Designing a minibinder for G/U mismatch-specific DNA glycosylase

The target is G/U mismatch-specific DNA glycosylase from Pseudomonadota: MNPLPDLLAPNLAVVFCGINPGLRAAEIGHHFAGRNNRFWTVLHRAGFTPTVFAPEDDARLLDHGCGLTTTVARASASAADLDAAEFRRDAPALIEKLEKYCPRFVAFLGRDAYRPFAPRHAAWGEQRERVGGAIAWLLPNPSGLNRMTLDDLVEAYAELHRAAL

The starting minibinder is: ESLMGQLFKRLAELFVEILEKKGSNWSFEEMMQAYFEALDILEEEIKGSPERREAFEDLLEFIQGMHDPDAVFEALFKEYEEMQQ

Co-folded model of the target and the binder:
Amino acid sequence: MNPLPDLLAPNLAVVFCGINPGLRAAEIGHHFAGRNNRFWTVLHRAGFTPTVFAPEDDARLLDHGCGLTTTVARASASAADLDAAEFRRDAPALIEKLEKYCPRFVAFLGRDAYRPFAPRHAAWGEQRERVGGAIAWLLPNPSGLNRMTLDDLVEAYAELHRAAL
Amino acid sequence: ESLMGQLFKRLAELFVEILEKKGSNWSFEEMMQAYFEALDILEEEIKGSPERREAFEDLLEFIQGMHDPDAVFEALFKEYEEMQQ
Repeated sequence: MNPLPDLLAPNLAVVFCGINPGLRAAEIGHHFAGRNNRFWTVLHRAGFTPTVFAPEDDARLLDHGCGLTTTVARASASAADLDAAEFRRDAPALIEKLEKYCPRFVAFLGRDAYRPFAPRHAAWGEQRERVGGAIAWLLPNPSGLNRMTLDDLVEAYAELHRAAL
Repeated sequence: ESLMGQLFKRLAELFVEILEKKGSNWSFEEMMQAYFEALDILEEEIKGSPERREAFEDLLEFIQGMHDPDAVFEALFKEYEEMQQ
């Protein structure tokens, strides 16, 4: 059974791409279901959604021109449980998905999600090189473990929203 | 041992030491506060070293990739206990 289905459709404005599914998200089949994750609040405040979605409503994101996937498909307690071979295996599959669905932007959620495609310390924001034909964008990780204030996190995501209008 | 691994060990020391000053039976909020305080102290300790700054950024990405904050706290406690052997 696939632990966490992608939310993809043709010609989305933005596909958000996390590192890999958390165990809670995979258990219930909904993205960003973790207790201390700010993703849905940040998306709403940045302008991508009209309300703060509950994780159970994640599929409605497609109605707003946005999708969700992960760089590695395997669910785990931590991205540190993933090895380099899993990134090598799954990165080409992500490229194929992006080529198939043709979103304008792919937004990587934290540097580890972007790691297969770029230098370790790539700058935040729009990247020089496309990934799977999409404009690549690097966003801060929306985790509650990130010291960034909610307002600063929202502004980083809002910059992408403005570019995608 | 990687530089990031050395910083993780130092973070674990700071985290546990801060919590032990608070007593025992710590709430989630107390553990989050100790974690952020430990990160702030560690960041100050490594200022002036570009290599350690780079490793600190790697550490932040590593921890932010952990999907459950309780797993982070458990890893820090485990690291501290191993260091006491």

All structures and binding outcomes here are computed predictions, not measurements.

1. Problem: Should I expect E43Y/L60Y to leave binding intact, or change it? Solution: Predicted binding changes, much for the worse. In helix 3, Y60 gains hydrogen bonds to target N146 and R147. But Y43, in helix 2, gives up a salt bridge to R147, and binder L39 loses that arginine too. The new bonds apparently cannot make up for the disruption.

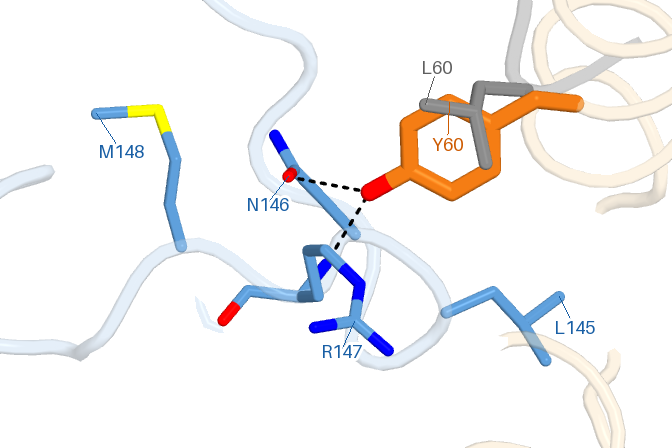
L60Y beside target N146 and R147, with the old side chain gray, the new one orange and the target blue. Here and below, any dashes link polar atoms that lie close in one sampled model; the discussion ignores those that don't recur across predictions.

2. Problem: Does Y35F/F56M gain or lose affinity compared with the parent sequence? Solution: It is predicted to lose affinity. F35 still rests against target L145 but lacks the hydroxyl that bonded to its backbone. In helix 3, M56 only grazes target R147, which the phenylalanine ring lay against. Either loss could be responsible.

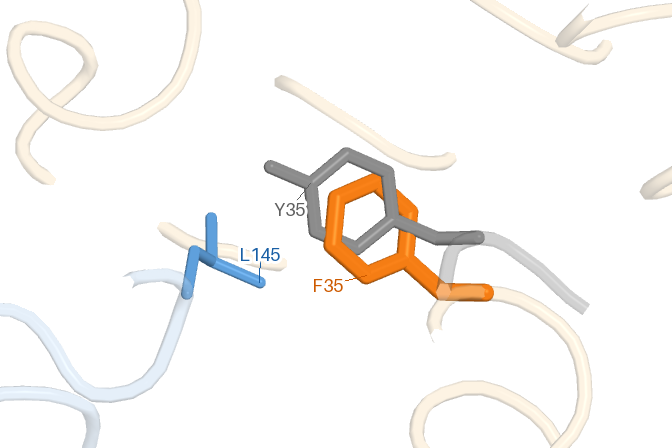
Y35F beside target L145.

3. Problem: Does D40W/I63L raise, lower or preserve binding? Solution: It preserves predicted binding. W40, in helix 2, drops a salt bridge to target R147, and L63, in helix 3, loosens contact with target L145. Neither original contact seems essential, but with no improvement the parent sequence stays.

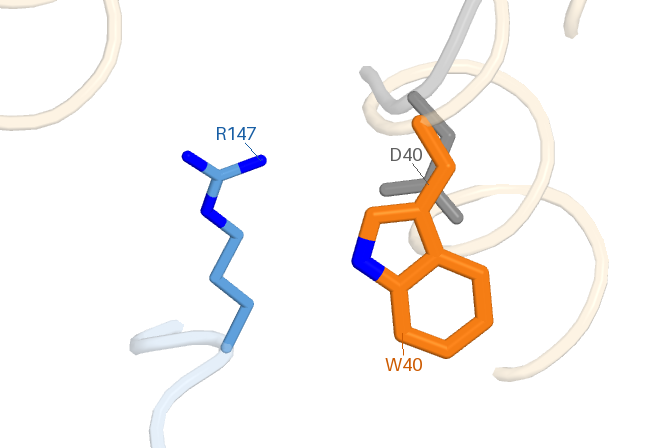
D40W beside target R147.

4. Problem: Is F62I/D68E a better, worse or equivalent binder? Solution: Equivalent, by prediction. In helix 3, I62 trades the ring's packing against target A80 for glancing contacts. In the following loop, E68 skims target A77 just as aspartate did. Both positions look peripheral.

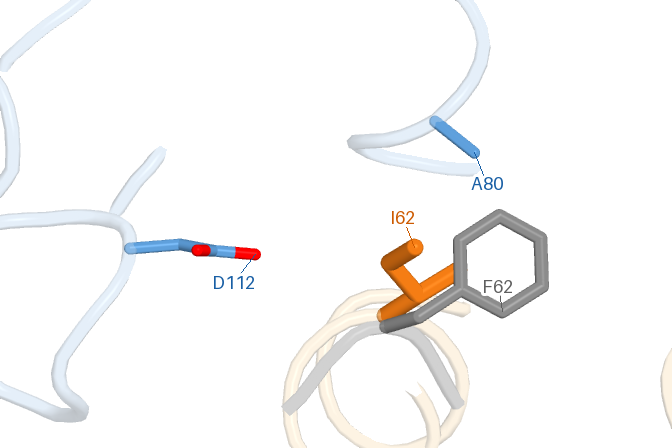
F62I near target A80 and D112.

5. Problem: Suppose M66T/H67Y is introduced. Is binding predicted to drop? Solution: No, it is predicted to stay level. In the binder's loop, T66 adds a hydrogen bond to target S78. Y67 packs less widely than histidine but keeps the hydrogen bonds to target N20 and the A77 backbone, which may be what matters.

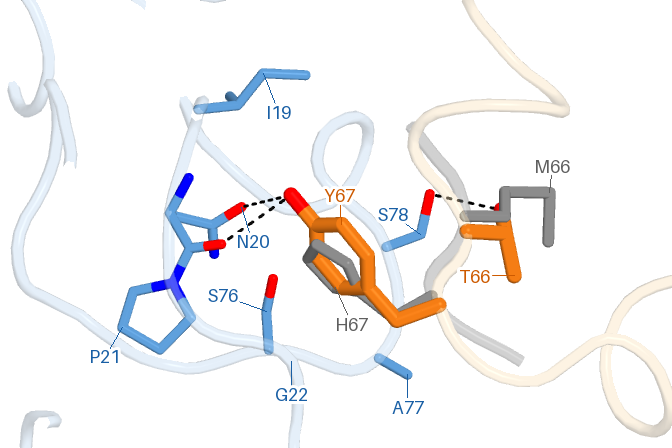
H67Y and M66T among target N20, G22, A77 and S78.

6. Problem: Should I expect D40N/E61D to change binding? Solution: Yes, for the better in the prediction, and this design becomes the parent sequence. N40 replaces the salt bridge to target R147 with a hydrogen bond. In helix 3, the shorter D61 lets go of target R111 and remains near the like-charged D112, while binder E57 picks up a salt bridge to R111. That handover may help, though neither substitution is tested alone.

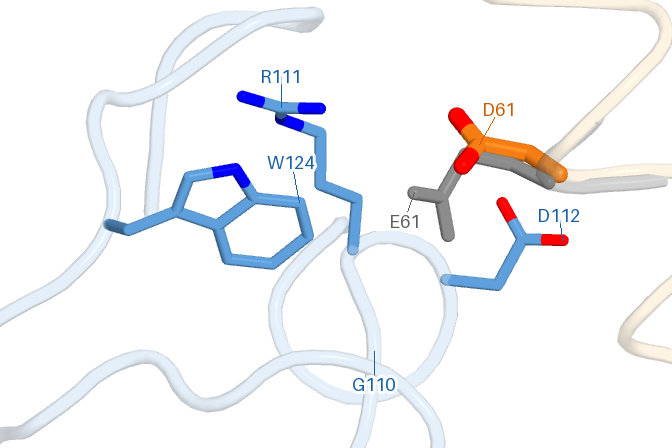
E61D near target R111 and D112.

7. Problem: Does D58G/M66L gain or lose affinity? Solution: It loses predicted affinity. L66 keeps the contact with target S78, but G58 gives up a salt bridge to target R120 and a hydrogen bond to H121. Binder E57 also parts from target R111. Position 58 is the likelier cause, especially as glycine tends to destabilize helices.

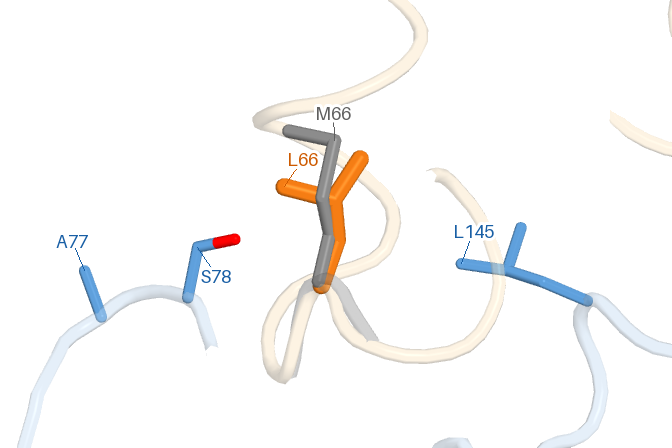
M66L near target A77, S78 and L145.

8. Problem: Does F36Y/H67D raise, lower or preserve binding? Solution: The prediction is that it preserves it. In helix 2, Y36 loses touch with target L145 and N146 but bonds to the G144 backbone. D67 swaps a hydrogen bond to target N20 for one to the L23 backbone. The new polar contacts plausibly offset the losses.

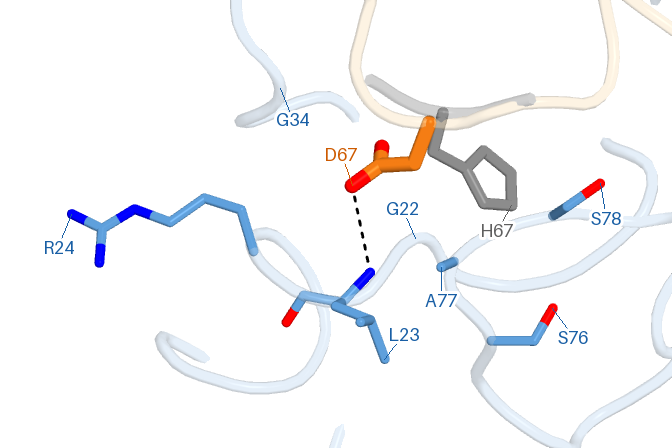
H67D among target G22, L23 and A77.

9. Problem: Is E43Y/F56Y better, worse or equivalent? Solution: It is a worse predicted binder. Y43 again forfeits the salt bridge to target R147, Y56 only brushes that arginine, and binder L39 slips away from it. An acid at the charged tip with hydrophobic groups alongside seems to suit R147 better than these tyrosines.

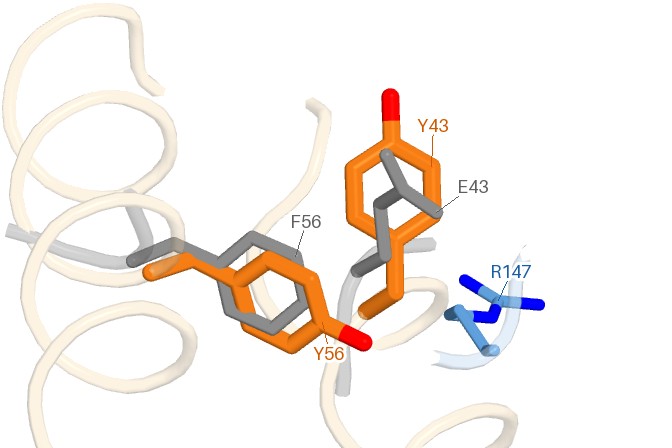
F56Y and E43Y around target R147.

10. Problem: With N40D/H67F, is binding predicted to drop? Solution: Yes, it is predicted to drop. D40 restores the salt bridge to target R147. F67 lies against target P21, G22 and A77 through A79, but loses histidine's hydrogen bonds to N20 and A77. Packing alone may be too little in this polar site, though the reversal at 40 could contribute.

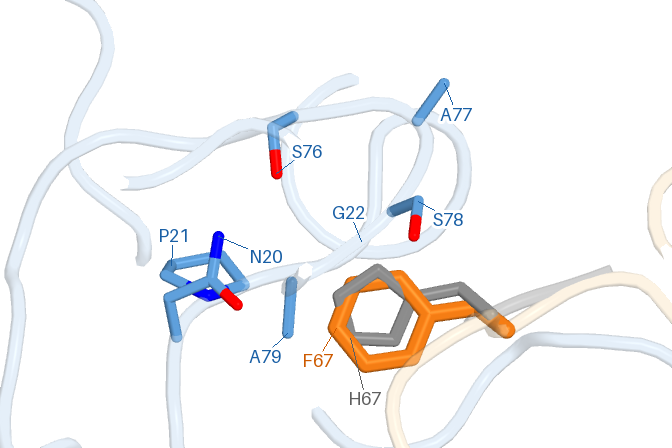
H67F among target N20, P21, G22 and A77.

11. Problem: Should I expect I63V/M66Y to leave binding intact? Solution: Predicted binding changes for the better, making this the new parent sequence. The smaller V63 has less contact with target L145, and Y66 sits against target S78 as methionine did. These contacts do not explain the gain.

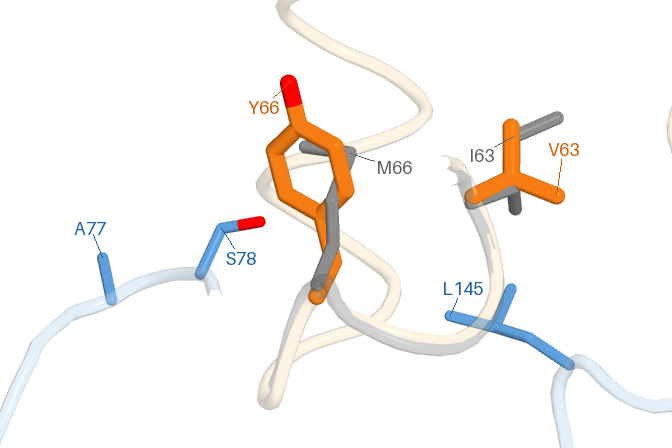
M66Y and I63V near target S78 and L145.

12. Problem: Does F36G/P69V gain or lose affinity? Solution: A loss is predicted. In helix 4, V69 keeps proline's contacts with target N36 and L145. G36, however, removes a ring that spanned target L145, N146 and R147, and binder M32 and F56 lose their contacts too. The ring probably supports this whole hydrophobic cluster.

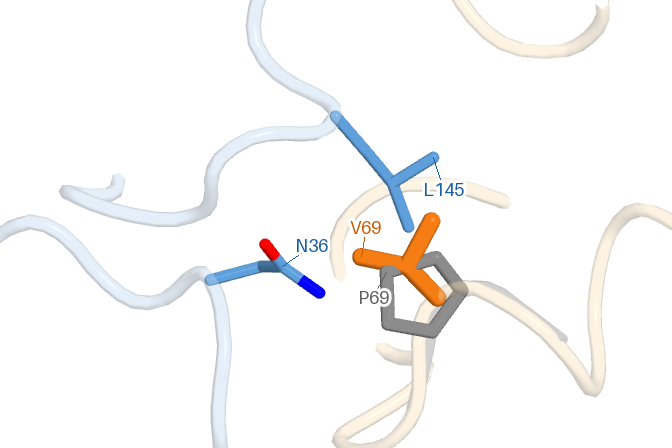
P69V beside target N36 and L145.

13. Problem: Does N40D/Y66H raise, lower or preserve binding? Solution: Predicted binding is preserved, so the parent sequence is unchanged. D40 regains its salt bridge to target R147 and H66 adds a hydrogen bond to target S78, while binder F36 and V72 lose some packing. Extra polar contacts here bring no evident net benefit.

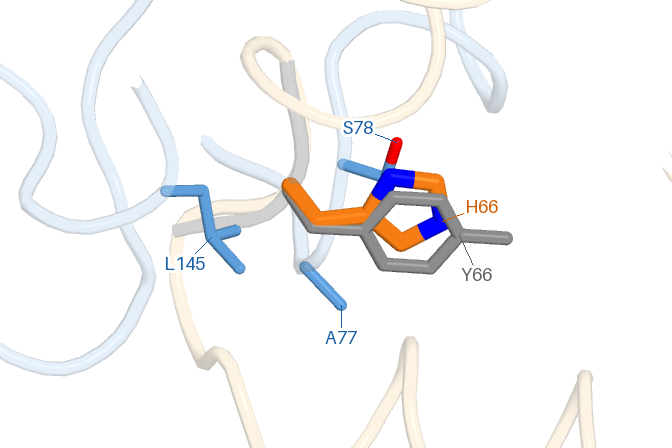
Y66H near target A77, S78 and L145.

14. Problem: Is Q64Y/H67S better, worse or equivalent? Solution: Worse, according to the prediction. At the end of helix 3, Y64 keeps glutamine's packing but exchanges a backbone hydrogen bond to target N141 for a bond to N146. S67 still bonds to the target A77 backbone but loses N20 and all of histidine's packing. Serine may be too short for the site.

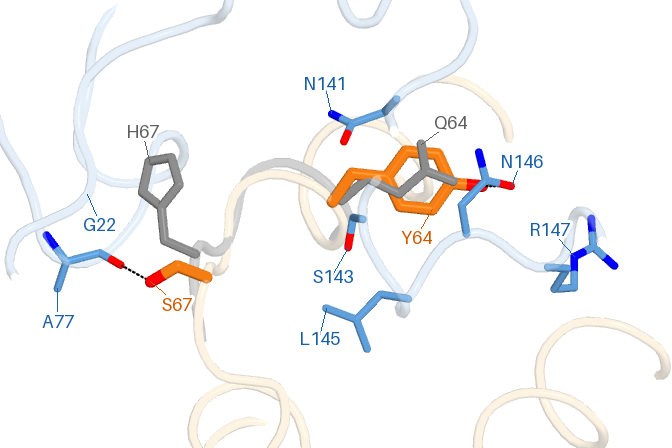
H67S and Q64Y near target A77, N141 and N146.

15. Problem: Suppose V63I/H67F is introduced. Is binding predicted to drop? Solution: Yes, it is predicted to drop sharply. I63 grazes target L145 much as valine did, but F67 abandons histidine's site for target F32. Binder Y35 loses its hydrogen bond, F56 its packing and E57 its salt bridge. Earlier parent sequences carried I63, so the phenylalanine is the stronger suspect.

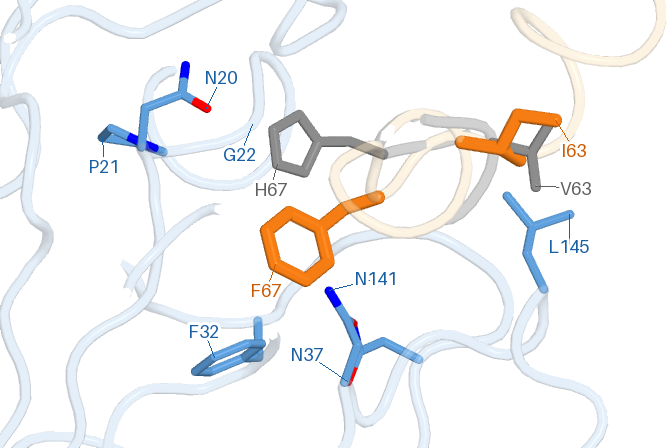
H67F and V63I near target N20, F32 and L145.

16. Problem: Should I expect D58A/D61Y to change binding? Solution: Yes, the predicted change is for the worse. Y61 hydrogen bonds to target R111 and leans on R120, but A58 loses target R120 and H121, and binder E57 loses its salt bridge to R111. Alanine suits helices, so the shared result with glycine hints that the missing carboxylate matters.

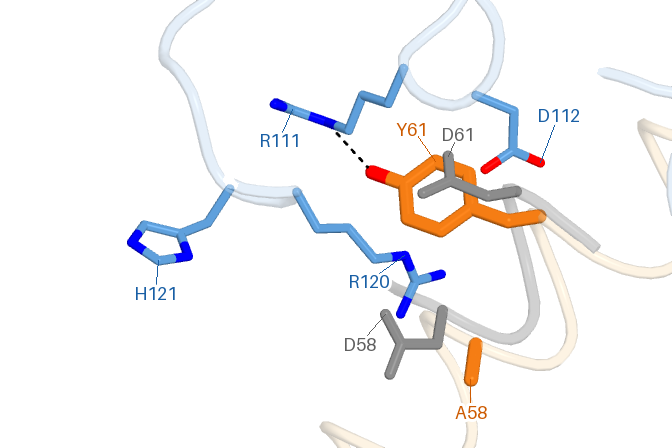
D61Y and D58A near target R111, R120 and H121.

The best design overall is design 11, which carries D40N/E61D/I63V/M66Y and is predicted to bind far better than the start: ESLMGQLFKRLAELFVEILEKKGSNWSFEEMMQAYFEALNILEEEIKGSPERREAFEDLLDFVQGYHDPDAVFEALFKEYEEMQQ

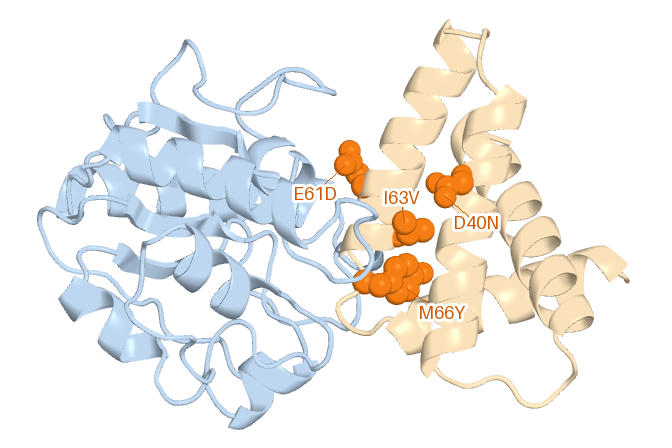
The final complex, with the target pale blue, the binder pale orange and the side chains changed from the start as orange spheres.

What does this target want? Around its L145 to R147 loop, the predictions favor a hydrophobic cluster of binder M32, L39, F56, V72 and an aromatic ring at 36, with Y35 bonding to the target backbone and E43 pairing with R147. They favor acids at binder 54, 57 and 58, facing target R111, R120 and H121. Binder Q64 and G65 add backbone hydrogen bonds to target N141 and A79. Binder 67 appears to need a polar side chain long enough to bond into the target's N20 to L23 loop: histidine serves, and designs with tyrosine or aspartate hold level.

Binder positions 40, 62, 63, 66 and 68 look more tolerant, with N40, D61, V63 and Y66 the best predicted combination. The predictions argue against removing the acids at 43 or 58, replacing F56, placing glycine at 36, or using phenylalanine or serine at 67. Because substitutions come in pairs, each of these preferences is an inference.